# Editing a minibinder against an HD family hydrolase

Target, an HD family hydrolase: MKNETLNIRQQYATAAMQALIISGLNTGAWDDYADLGKSAYRIADAMIDSELLATCVEFKLQQEPAFHYIRTHSGRHFCYEAISLDAIDIDDIAQALSNICRFAGHLDDFYSVAQHSVLVSRLVPPELALEALLHDASEAYCQDIPAPLKALLPDYRDIEASVDNVIRSLFGLPLAHSPEVKHADLVMLATERRDLGIDDGDKWDILDGIAPTDEFVIHPLNPRQARQLFIARFNELWRIRVEQRRQEMLGDSTP

Starting binder: MKFTEKEMEELINIMVKIAKNKGSLEDKIEIVRKEIKKLNVSKEVLNAYLDILSPFLDFLDVMSQ

In silico complex, binder last:
Amino acid sequence: MKNETLNIRQQYATAAMQALIISGLNTGAWDDYADLGKSAYRIADAMIDSELLATCVEFKLQQEPAFHYIRTHSGRHFCYEAISLDAIDIDDIAQALSNICRFAGHLDDFYSVAQHSVLVSRLVPPELALEALLHDASEAYCQDIPAPLKALLPDYRDIEASVDNVIRSLFGLPLAHSPEVKHADLVMLATERRDLGIDDGDKWDILDGIAPTDEFVIHPLNPRQARQLFIARFNELWRIRVEQRRQEMLGDSTP
Amino acid sequence: MKFTEKEMEELINIMVKIAKNKGSLEDKIEIVRKEIKKLNVSKEVLNAYLDILSPFLDFLDVMSQ
């Protein structure tokens, strides 16, 4: 018997529990309680009834084992043909981004995507900071591919866009990239050019009209330092968003 | 902190209600407002509920777009 609804139920139940864990609750509230498993499936059934699958988040229903996957640091299997919400984990993202060098490794010193992401998050208004922190999170699964090479690889771009959509959905971020985050990313590129020994004196058309920030000078961190900084920034920004939503649920309109 | 079984069931019932609701984010927030007024729980438990419900609302909002 083919049971497509049961498979999506399992994925949604897992995602619901993972989203709750991201809130930073003590594991004691979730200590393998049998009723918790039943409750996760009740939530999953409600999500199915509301037709949440009609969004741009892609799920594969009742599939054979994935053909093309990687094993992440936490031991999860991330499948590129069937990106499930339970394959995405913020600690895996932090681990991967902190070990991925910017500029395809053509710098004198190691400089990670994780550190880049933290710095970009400091160049936007607070309400966009979490989006900015996670704007390159898809690279945890797809690598940091230089834009000229990516332009030649349409299948890669489609896969990367799918990964990006799933990540943004999981963390409650708009699927469209905000112009302010895009601008902050360019300001950071200009700042990286200034600080990382890659200013060759040539005009970079993409940076036309874009000045580096005066707020800091970049000092490259090693992978462990960058990972710790990324996780700390994520936890900080997550707590802020939770508090803002809490005020709305209490009916408090105070900004 | 640890929820009692009753406290957990109350939280899960609220999560089911907002997940079933096909309305806007604001409609779901209004459901939460009404449901938390019915609760007879400590301030500590209520705050824990709100910490869980906050990111769940954001997730549902994105998934409905």

All structures and outcomes here were computed, and none was confirmed by experiment.

## 1. L53I

Leu53, in binder helix 3, rested against target Met249. L53I likely made the binder bind more tightly than the starting design, and this candidate became the running best. Ile53 kept the contact, while binder Ile29 also reached Met249 and binder Lys2 formed a salt bridge with target Asp31. The branched isoleucine may have improved packing around the methionine.

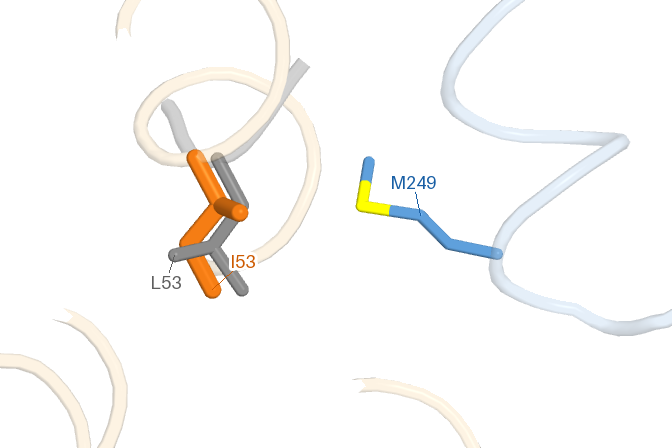
L53I beside target Met249, with the old side chain gray, the new one orange and the target blue. Throughout, dashed lines are the polar contacts of just the one model drawn; the text follows the consensus of the predictions, so the two can differ.

## 2. E9I

Glu9, in binder helix 1, formed a salt bridge with target Arg42. Due to E9I, the predicted interaction was undermined, and the edit was dropped. Ile9 found no stable partner, and the binder's N-terminus lost contact with target Thr27 and Asp31. Removing the charge that complemented Arg42 was the likely cause.

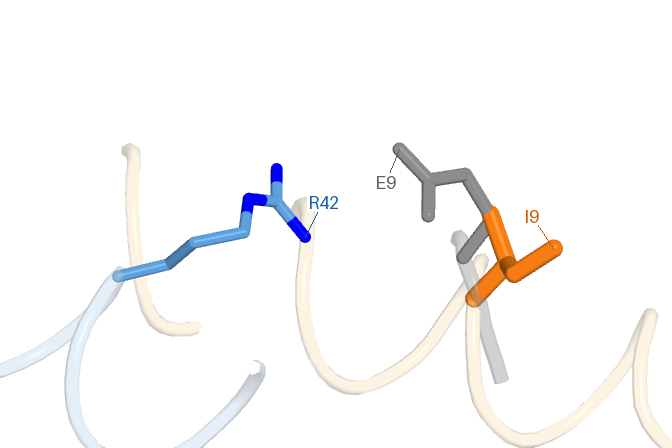
E9I beside target Arg42.

## 3. N21D

Asn21, in the loop after binder helix 1, had no lasting target contact. Introduced into the binder, N21D left the predicted affinity about the same and was not kept. Asp21 found no partner either, which may explain why the added charge mattered little.

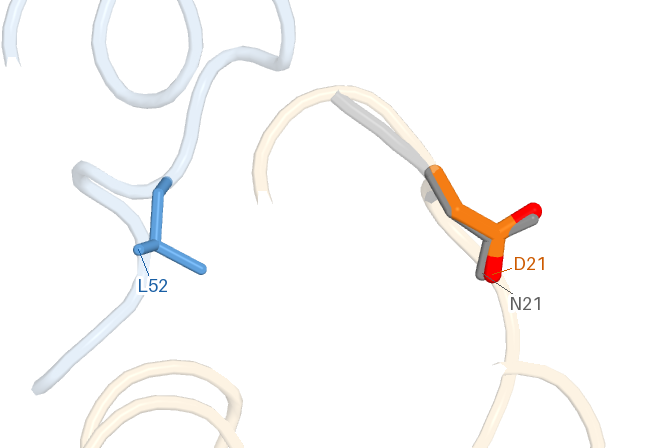
N21D with target Leu52.

## 4. I29Y+D58E

Ile29, in binder helix 2, touched target Met249, while Asp58 in helix 3 formed salt bridges with target Arg241 and Arg245. I29Y+D58E likely made a far looser binder than the running best and was discarded. The candidate could not be placed reliably on the target. Tyrosine's bulk or glutamate's extra length may have disrupted the fit.

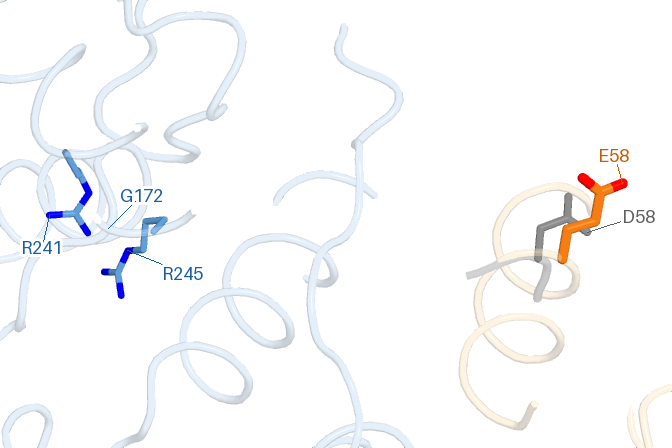
D58E with target Arg241 and Arg245.

## 5. K22D+V62F

Binder loop residue Lys22 lay against target Ser50, and Val62 in helix 3 against target Ser169, Gly172, Leu173 and Leu175. With K22D+V62F, the modelled interaction was severely undermined, and neither edit was kept. No dependable binding arrangement emerged. Phenylalanine may have been too large for the valine's site, although the charge reversal could also have contributed.

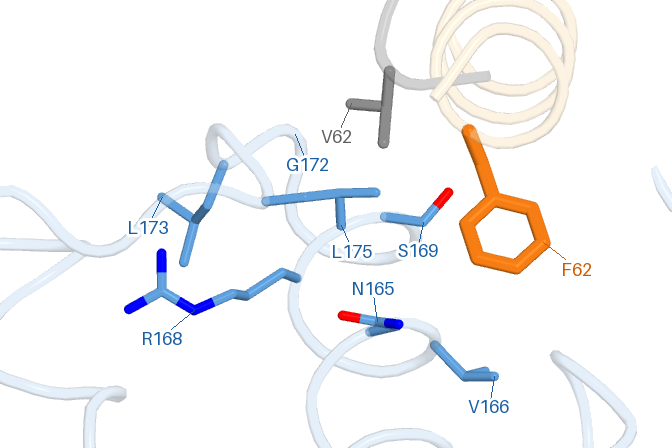
V62F among target Ser169, Gly172, Leu173 and Leu175.

## 6. K22M+F59R

Binder Lys22 touched target Ser50, while Phe59 in helix 3 sat among target Ala15, Met47, Leu85 and Ser169. K22M+F59R gave a greatly compromised predicted affinity, so the running best stood. The binder's placement became uncertain. Burying arginine in a largely nonpolar pocket was a plausible cause, though its effect was not separated from that of K22M.

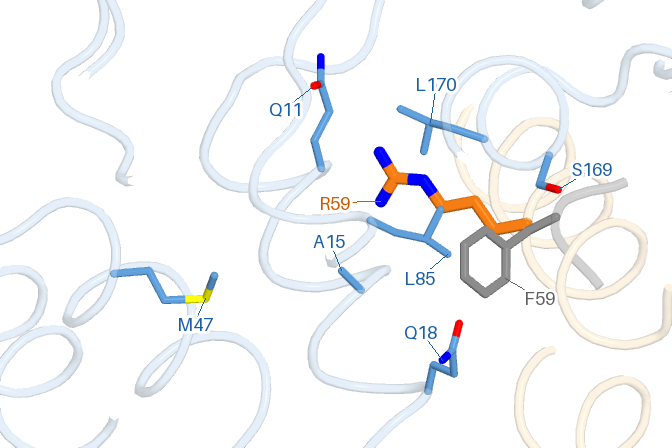
F59R among target Ala15, Met47, Leu85 and Ser169.

## 7. D51E

Asp51, in binder helix 3, had a salt bridge to target Arg246, a backbone hydrogen bond to target Ser23 and a contact with target Val242. D51E likely made binding neither tighter nor looser and was not adopted. Glu51 traded those partners for target Thr27. New hydrogen bonds, from binder Asn47 to target Arg246 and between the backbones of binder Phe3 and target Ala29, may have compensated.

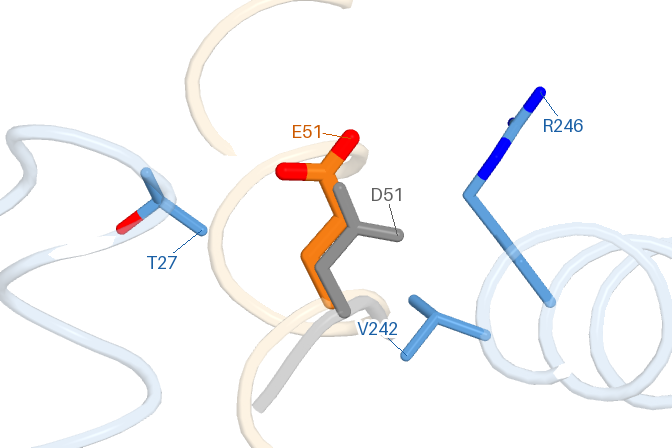
D51E with target Thr27, Val242 and Arg246.

## 8. V32W+D51V

Val32, in binder helix 2, touched target Met249, and binder Asp51 engaged target Ser23, Val242 and Arg246. Due to V32W+D51V, the computed interaction was greatly weakened, and the pair was dropped. The complex was too uncertain to assign contacts. Tryptophan may have crowded Met249, and valine could not have supplied the aspartate's salt bridge.

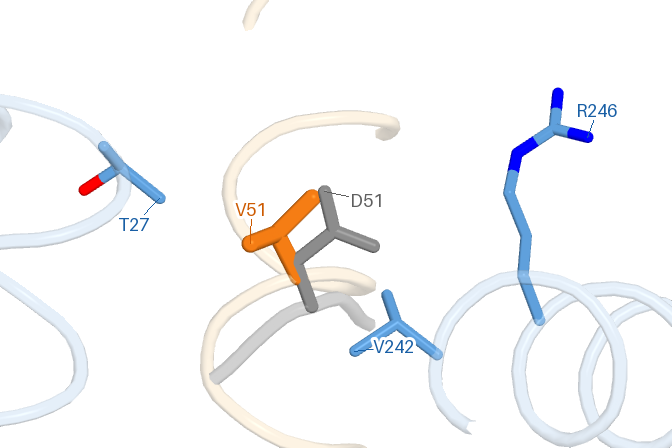
D51V with target Thr27, Val242 and Arg246.

## 9. S54G+M63L

In binder helix 3, Ser54 touched target Val242 and Arg245, hydrogen bonding to the former's backbone. Binder Met63 lay against target Leu53 and Ala54, sharing a backbone hydrogen bond with the latter. S54G+M63L gave a greatly improved predicted affinity and became the running best.

Gly54 only grazed target Arg245 and Met249, while Leu63 settled against target Tyr12 and Phe59. Binder Leu25 and Leu46 gained contacts with target Arg245 and Leu250, respectively. Removing the serine side chain may have let the helices seat better, or leucine may have suited its aromatic neighbours; neither edit was tried alone.

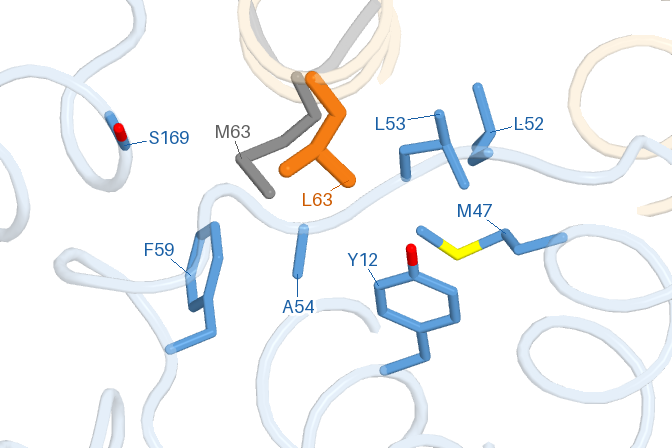
M63L with target Tyr12, Leu53, Ala54 and Phe59.

## 10. K2E+V62A

Lys2, near the binder's N-terminus, paired with target Asp31, and binder Val62 touched target Ser169, Gly172, Leu173 and Leu175. K2E+V62A likely made a tighter binder, and both edits were carried forward. Glu2 lay against target Gly28 and Ala29, while Ala62 retained only Ser169 and Gly172. A small residue may have fitted that site more easily, but the contacts did not clearly explain the gain.

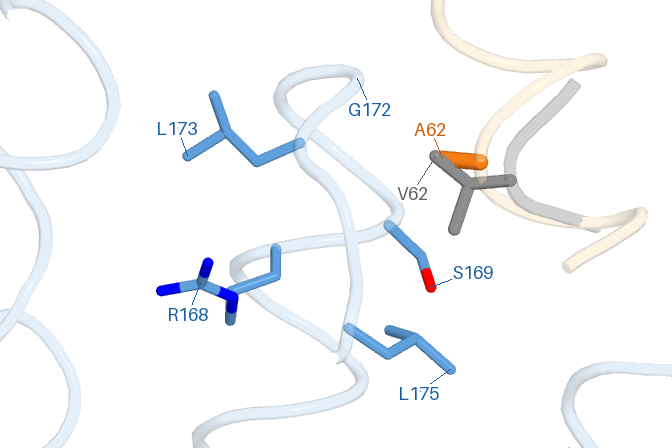
V62A among target Ser169, Gly172, Leu173 and Leu175.

## 11. L25F+F59Y

Leu25, in binder helix 2, touched target Arg245, and binder Phe59 occupied the pocket of target Ala15, Met47, Leu85, Ser169 and Leu170. Due to L25F+F59Y, the predicted interaction was undermined, and the running best stood. Phe25 still met Arg245, but Tyr59 lost Met47, and binder Ile29 lost target Met249. The pocket may have accommodated tyrosine's polar hydroxyl poorly.

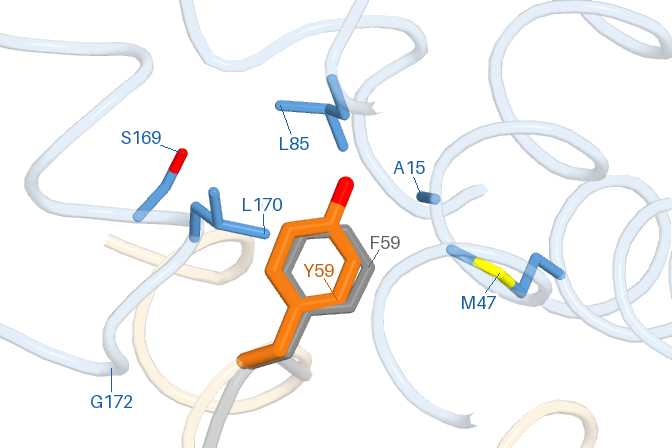
F59Y among target Ala15, Met47, Leu85, Ser169 and Leu170.

## 12. A19G+Q65F

Ala19, in binder helix 1, touched target Ala46 and Met47 and made a backbone hydrogen bond to target Ser50. The binder's terminal Gln65 brushed target Cys56, Pro174 and Leu175. A19G+Q65F gave a severely compromised computed affinity and was discarded. Gly19 scarcely reached the alanine's partners, while Phe65 rested on Leu175. Glycine may have cost both packing and helix stability, though Q65F could have shared responsibility.

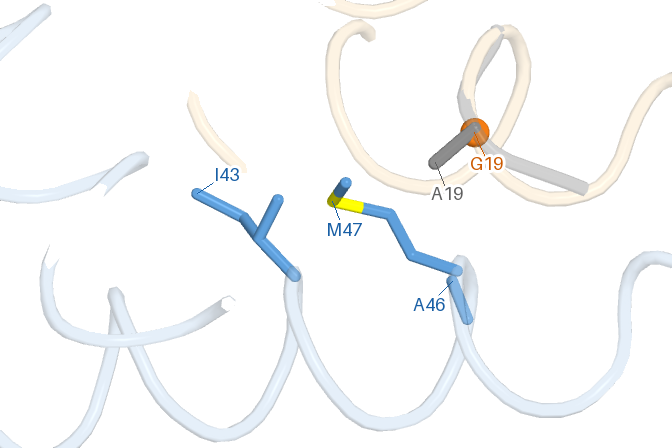
A19G with target Ile43, Ala46 and Met47.

## 13. F3L+F59Y

Binder loop residue Phe3 touched target Leu25, and binder Phe59 sat in its pocket beside target Met47. F3L+F59Y likely made a looser binder and was not kept. Leu3 shifted to target Ala29 and Tyr33, binder Ile52 lost target Leu25, and Tyr59 again lost Met47. Reduced nonpolar packing at either site could have accounted for the decline.

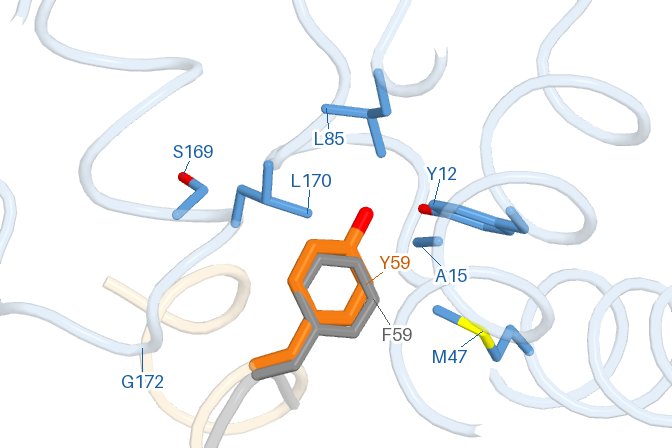
F59Y with target Tyr12, Ala15, Met47 and Leu85.

## 14. E2M+L50V

Binder Glu2 touched target Gly28 and Ala29, while Leu50 in helix 3 lay against target Arg246, Met249 and Leu250. With E2M+L50V, the modelled interaction was strongly undermined, and both edits were dropped. Met2 merely brushed target Asp32. Val50 kept the leucine's partners, but binder Phe3, Ile12 and Ala19 lost target Leu25, Ile43 and Ala46, respectively. Either edit may have shifted how the binder sat.

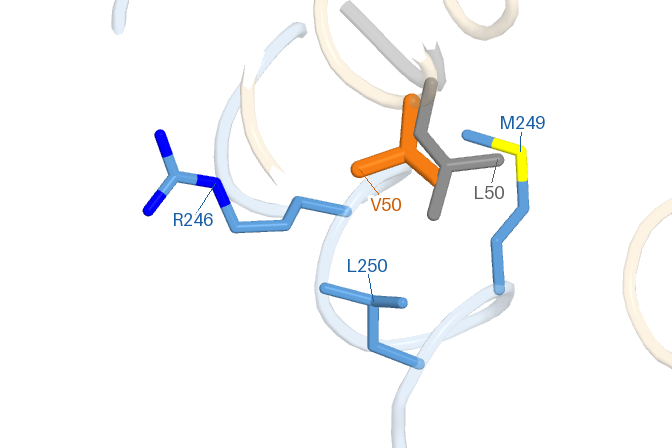
L50V with target Arg246, Met249 and Leu250.

## 15. D51A+D58E

Binder Asp51 formed a salt bridge with target Arg246, as binder Asp58 did with target Arg241 and Arg245. D51A+D58E gave a far lower predicted affinity, leaving the running best unchanged. No trustworthy placement was found. Removing one carboxylate and extending the other may have spoiled the match to these arginines.

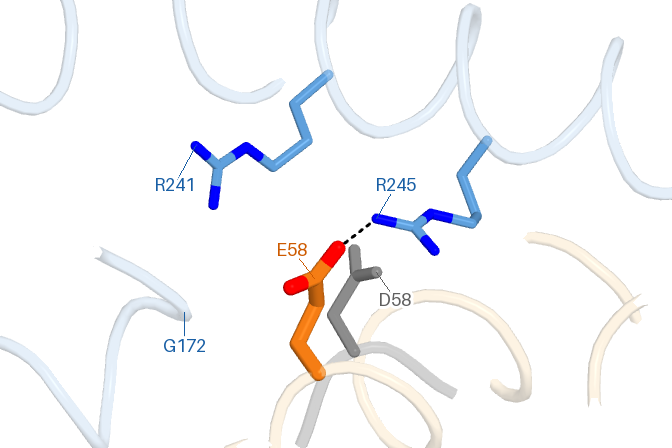
D58E with target Gly172, Arg241 and Arg245.

## 16. E2K+F59Y

Binder Glu2 lay against target Gly28 and Ala29, and binder Phe59 against target Ala15, Met47, Leu85, Ser169 and Leu170. E2K+F59Y likely loosened binding and was not adopted. The restored Lys2 only grazed target Ala29 and Asp31, and Tyr59 kept just Ser169. This again suggested a poor fit for the hydroxyl, although F59Y was never tested alone.

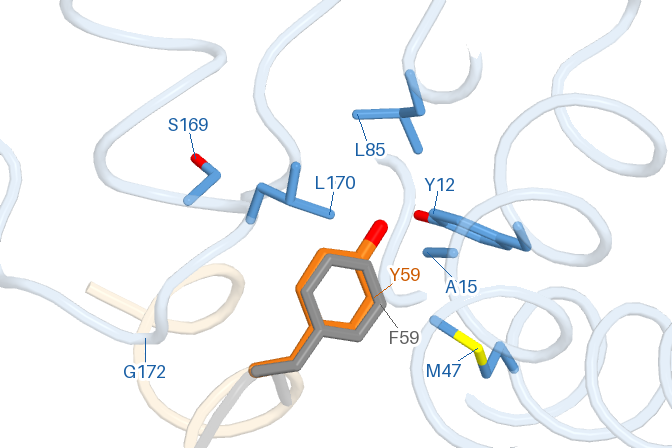
F59Y with target Ala15, Met47, Leu85 and Ser169.

## 17. V16I+L50F

Val16, in binder helix 1, touched target Arg42 and Ile43, and binder Leu50 touched target Arg246, Met249 and Leu250. Due to V16I+L50F, the predicted interaction was greatly undermined, and the pair was discarded. Both positions kept their partners and Ile16 added target Ala46, but binder Asp51 lost target Val242. Extra bulk may have strained the fit, though the contacts hardly explained so large a decline.

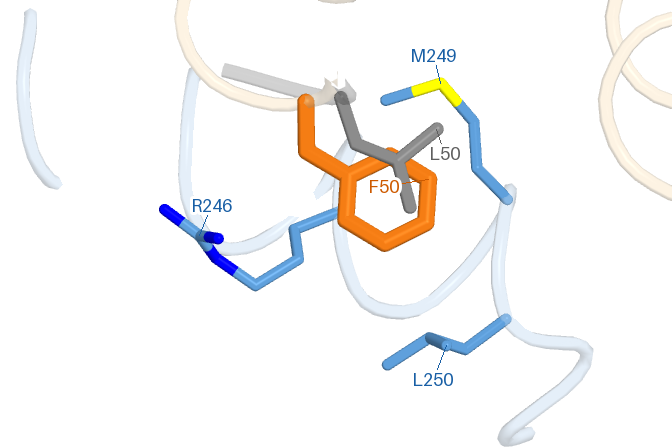
L50F with target Arg246, Met249 and Leu250.

## The overall best and what the predictions favored

Candidate 10, carrying K2E+L53I+S54G+V62A+M63L, was the overall best and was predicted to bind far better than the starting design.

Final binder: MEFTEKEMEELINIMVKIAKNKGSLEDKIEIVRKEIKKLNVSKEVLNAYLDIIGPFLDFLDALSQ

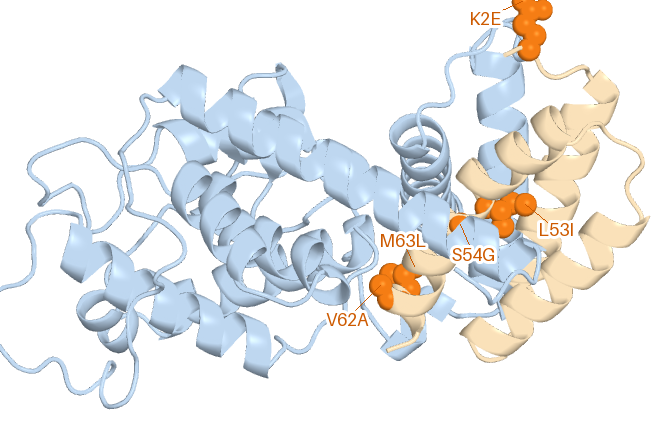
The final complex, with the target pale blue, the binder pale orange and side chains that differ from the start as orange spheres.

The predictions favored closely fitted nonpolar side chains, with acids facing the target's arginines. Binder Ile29, Val32, Leu50 and Ile53 gathered around target Met249, while binder Val16 and Ala19 lay along the target helix bearing Ile43 and Met47. Binder Phe59 filled the pocket by target Met47 and Leu85. Binder Glu9 paired with target Arg42, and binder Asp51 and Asp58 with target Arg241, Arg245 and Arg246; glutamate was tolerated at position 51. Binder Gly54 with Leu63, and Glu2 with Ala62, were favored as pairs.

The clearest change to avoid was replacing the acid at binder position 9 with a nonpolar residue. Combined edits also argued, less directly, against polar or charged groups at binder position 59, aromatic bulk at 29, 32 or 62, resizing Leu50, glycine at 19, removing the acid at 51 and lengthening the one at 58.